Interviewer: The target is an SMI1/KNR4 family protein from Pseudoxanthomonas winnipegensis: MQNDPRIADLRRRRDETLKAEENNVLRREHGPKLVQALSAATKYDLNIESFDVGKFPPFSLDWNGKLEDAGGLVKAYVNEEEVRSLLFCMERRSSCADGYVGILNNDYLGLSLVTGLSLQGMVESAQRSEDSVVFYPEGGEGAVVVDYYPSSPGDGYSVLVQGGKMIELFKECFVD

The starting design is a 76-residue minibinder: SVSYALHRFIRLLRRIQEEGTYDEYKLLVKHRIDILEDADASDEIIRLAYQWLDSDDDDERERILEALEAEAEELS

Where do they meet?

Designer: The binder's first helix lies against target strands and loops, including acidic E130, D131 and D147. Its second meets target L26, H30, D107 and Y108. All structures and binding changes here are computed, not measured.

Interviewer: Should Y4F+R8S go into affinity maturation?

Designer: No, predicted binding falls sharply. Binder Y4 rests against target W63, G65, L104 and N105, while R8 forms salt bridges with D131 and D147. The variant has no reliable placement, and either the lost hydroxyl or the lost charge could matter.

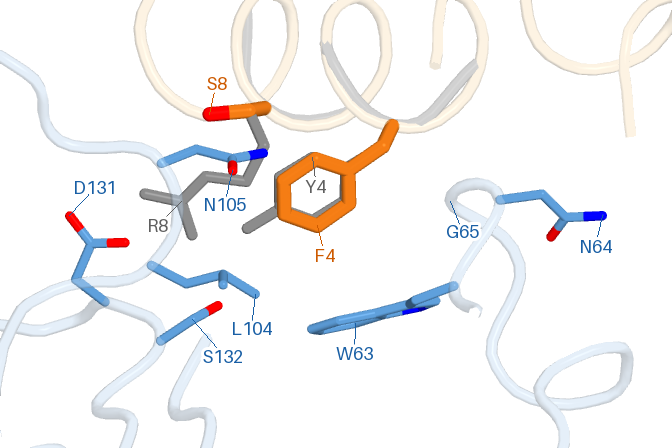
Y4F+R8S overlaid on the earlier pose near target W63, L104 and D131, with old side chains gray, new ones orange and target residues blue. Only one of the repeated predictions is pictured each time, with dashes for its possible hydrogen bonds; the text counts only contacts that most of the models share.

Interviewer: Could R8H+E18R+H31Y weaken the interaction?

Designer: Yes, it likely weakens it greatly. Besides R8's salt bridges, it risks hydrogen bonds from E18 to target S151 and H31 to target D107. The pose becomes uncertain, and the blame cannot be divided.

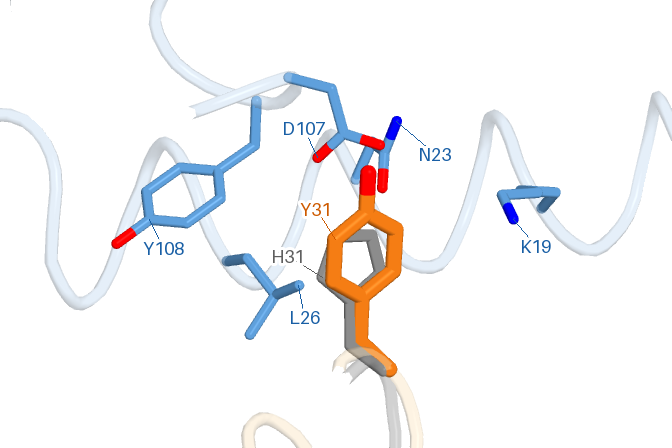
H31Y overlaid on the earlier pose near target L26, D107 and Y108.

Interviewer: Does binding survive Y25T+I35H intact?

Designer: Yes, it is predicted to stay similar. Threonine gives up Y25's packing on target H30, while histidine hydrogen-bonds to target D107, which I35 only grazes. These may offset each other.

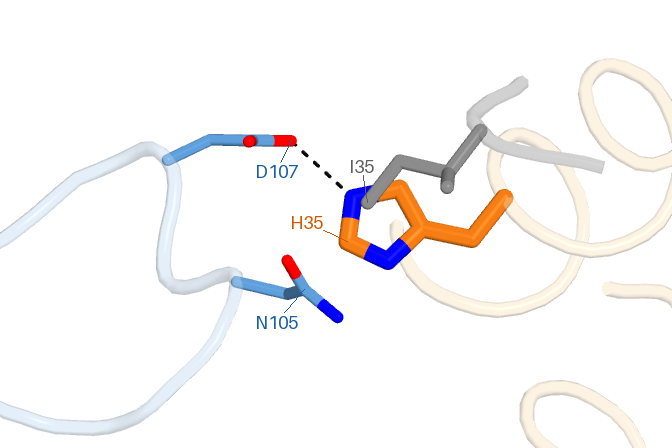
I35H beside target N105 and D107.

Interviewer: Is E24N worth taking forward?

Designer: No, it seems to undermine modelled binding severely. Binder E24 only brushes target H30, so its contacts don't explain why the placement turns unreliable.

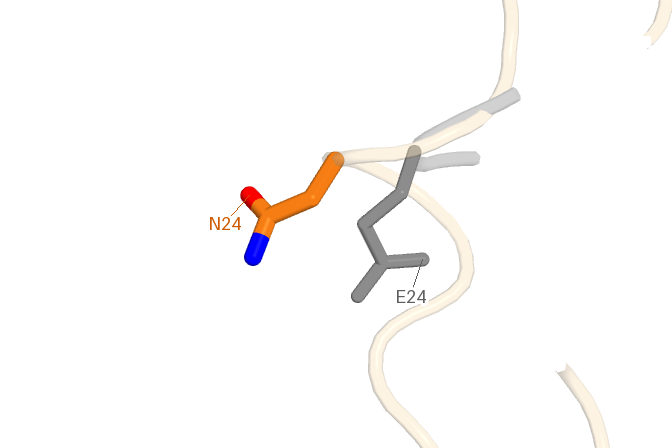
E24N, with no target residue close enough to draw.

Interviewer: Might L28F+E73D weaken the interaction?

Designer: Yes, a large loss is predicted. Binder L28 nestles against target L26 and Y108, whereas E73 has no lasting contact. The variant has no convincing pose, perhaps because the ring is too bulky, though L28F is not isolated.

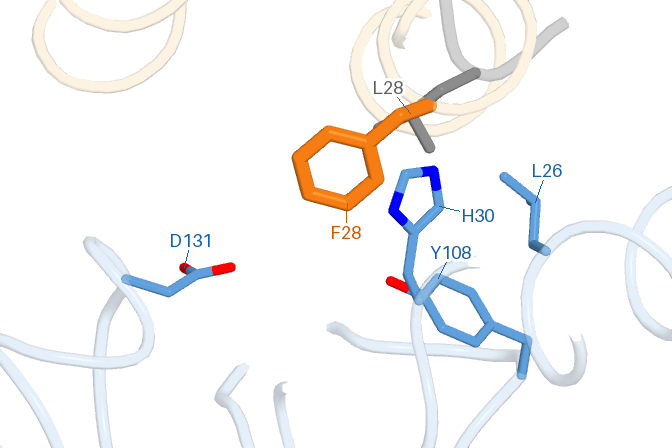
L28F among target L26, H30, Y108 and D131.

Interviewer: Does binding come through R15L+Y25K intact?

Designer: No, it weakens in the prediction, leaving the pose in doubt. Leucine cannot reproduce R15's salt bridge and hydrogen bond to target E130, and lysine removes the ring lying against target H30.

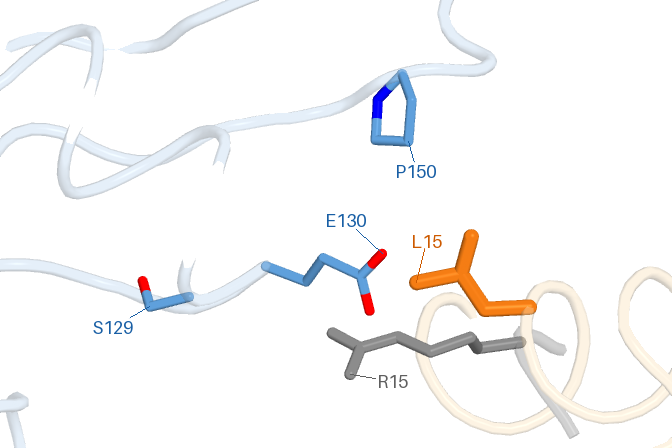
R15L near target S129, E130 and P150.

Interviewer: Should R8E+R11K be carried forward?

Designer: No, computed binding is far poorer, with no dependable pose. Both binder arginines pair with target D147. Lysine keeps the charge, but glutamate at 8 would face D131 and D147, so repulsion is a plausible cause.

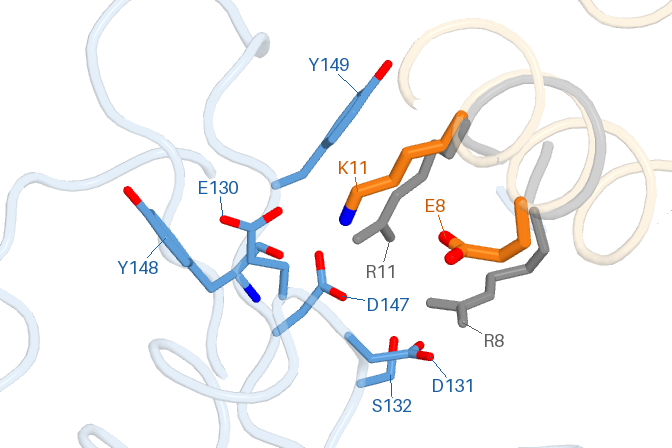
R8E+R11K overlaid on the earlier pose near target D131, D147 and Y149.

Interviewer: Could R15E+E18S+E73D loosen the interaction?

Designer: Yes, it is expected to loosen greatly. R15's attraction to target E130 would become repulsion, and serine may not reach target S151 as E18 does. With the placement unresolved, both remain inferences.

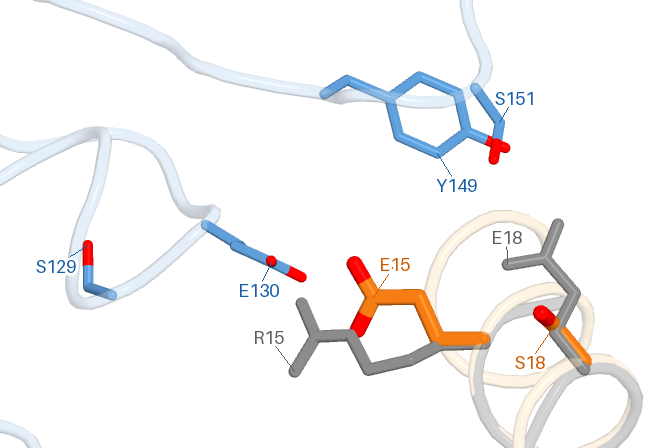
R15E+E18S overlaid on the earlier pose near target E130 and S151.

Interviewer: Does binding survive E18K+L28W+H31Y?

Designer: No, it is predicted to weaken drastically. Binder L28 and H31 both lean on target L26, and larger rings may crowd it. E18's hydrogen bond is also at stake, and no trustworthy pose emerges.

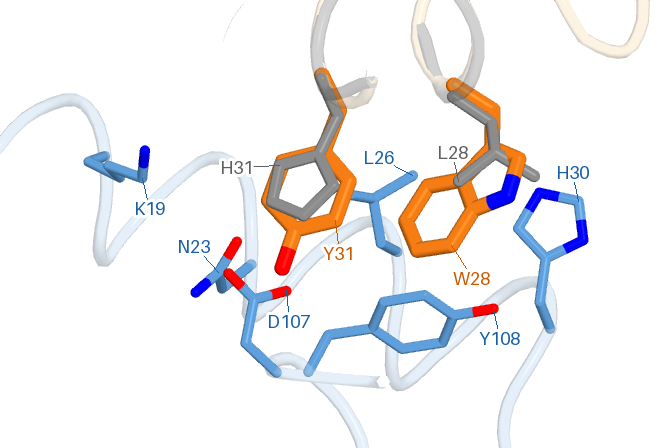
H31Y+L28W overlaid on the earlier pose near target L26, H30 and Y108.

Interviewer: Does R8H+L28Y belong in affinity maturation?

Designer: No, modelled binding drops steeply and the pose is unclear. Histidine is short and mostly neutral, a poor partner for target D131 and D147, and tyrosine again adds bulk beside target L26 and Y108.

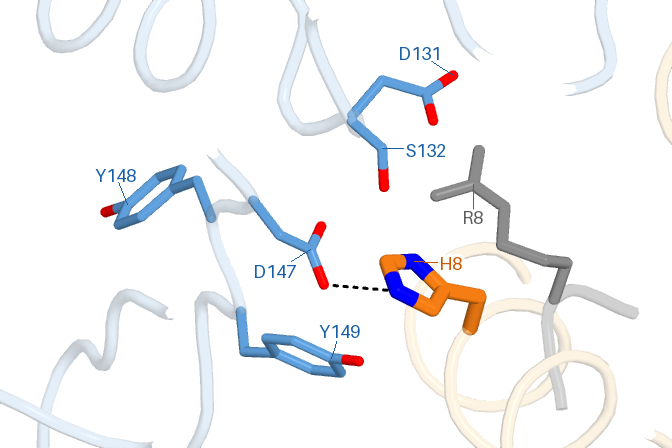
R8H near target D131, S132 and D147.

Interviewer: Could Y4L+R11K weaken the interaction?

Designer: Yes, it likely does. Leucine loses Y4's hold around target W63, and K11 merely skims target Y148, without R11's salt bridge to D147. New bridges from binder K30 to target E22 and binder R32 to target D131 apparently don't compensate.

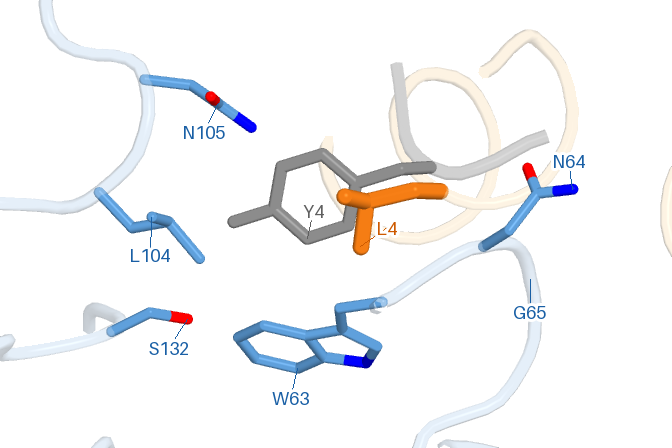
Y4L near target W63, G65, L104 and N105.

Interviewer: Does binding stay intact with R8I?

Designer: No, predicted binding weakens and the pose loses definition. Isoleucine can neither pair with target D131 and D147 nor hydrogen-bond to S132. This lone substitution suggests that R8 itself matters.

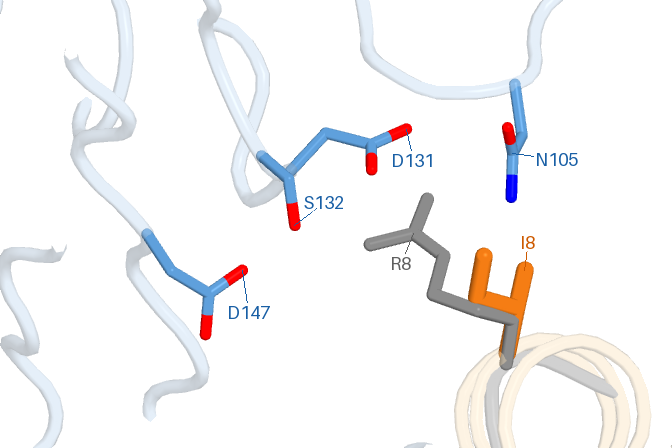
R8I overlaid on the earlier pose near target D131, S132 and D147.

Interviewer: Should E69R go forward?

Designer: Yes, it seems to boost computed binding and becomes the best design so far. Neither side chain holds a target contact, so there is no direct explanation. Elsewhere, binder R32 gains a salt bridge to target D131 and Y4 loses contact with L104. A more positive binder may suit this acidic site.

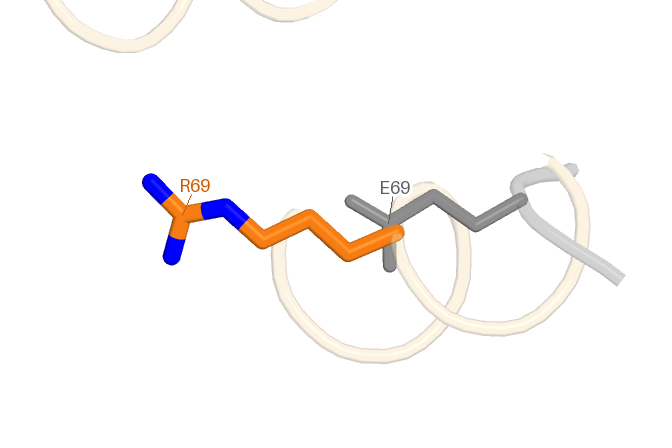
E69R, with no target residue near enough to show.

Interviewer: Could adding R11K+E18R+I35K weaken the interaction?

Designer: Unlikely; it should strengthen it greatly, making this the best design so far. Binder positions 18 and 35, without stable contacts in the E69R design, now form salt bridges to target E130 and D107. K11 keeps R11's links to target D147 and Y148 while reaching E130's backbone and Y149. Charge matching probably helps, but no single substitution can claim the gain.

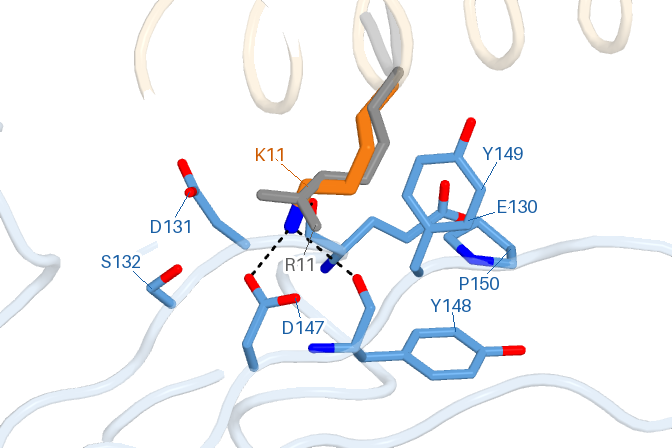
R11K among target E130, D147, Y148 and Y149.

Interviewer: Does binding survive H7Y+R15K on top of that?

Designer: Yes, and it is predicted to improve, so this is now the best design so far. Y7 keeps H7's hydrogen bond to target D147 and its packing on Y77 and Y149, and extends to L67. K15 stays against target E130 but loses R15's hydrogen bond to the S129 backbone. The larger ring may fill the space better, though the pair isn't separated.

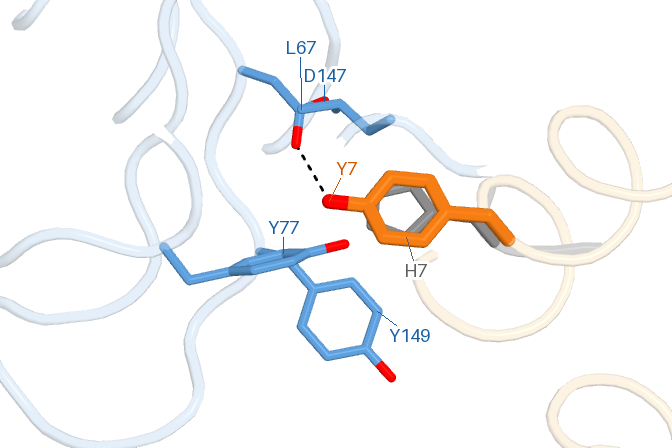
H7Y among target L67, Y77, D147 and Y149.

Interviewer: Should K35Y go into affinity maturation?

Designer: It is optional; modelled binding seems unaffected. Tyrosine trades the salt bridge with target D107 for hydrogen bonds to D107 and the N105 backbone, apparently an even exchange. K35 stays.

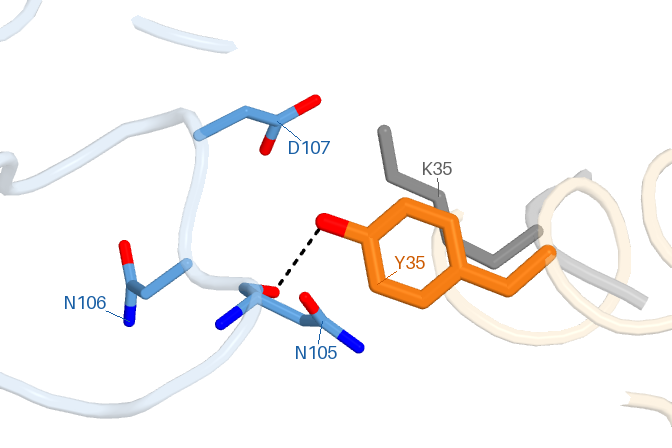
K35Y beside target N105, N106 and D107.

Interviewer: Which design is best overall?

Designer: The one carrying H7Y+R11K+R15K+E18R+I35K+E69R, predicted to bind far better than the start: SVSYALYRFIKLLRKIQREGTYDEYKLLVKHRIDKLEDADASDEIIRLAYQWLDSDDDDERERILEALRAEAEELS

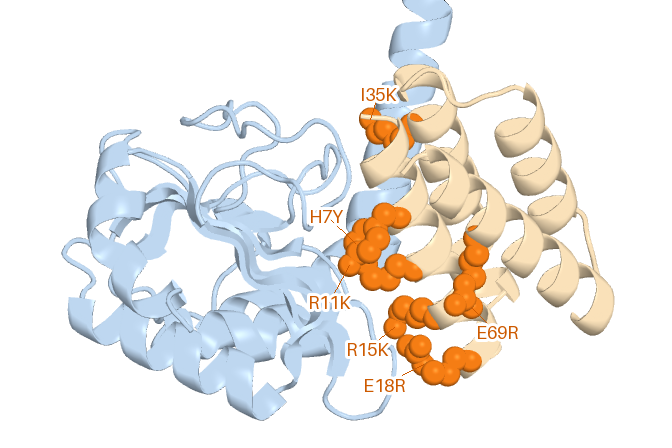
The final complex, with the target pale blue, the binder pale orange and side chains that differ from the start as orange spheres.

Interviewer: What does this target want from a binder?

Designer: The predictions favor positive side chains facing its acids: binder R8 at target D131, K11 at D147, K15 and R18 at E130, and K35 at D107, where tyrosine serves about equally. They also favor arginine at 69, away from the interface.

For packing, they favor binder Y4 against target W63, Y7 between target L67, Y77 and Y149, and L28 and H31 against target L26. Binder E24, which pairs with target K33 in the final model, is worth keeping too.

They argue against replacing R8 or Y4, removing the positive charge at 15, or putting larger rings at 28 and 31, though of these only R8's importance shows in a single substitution.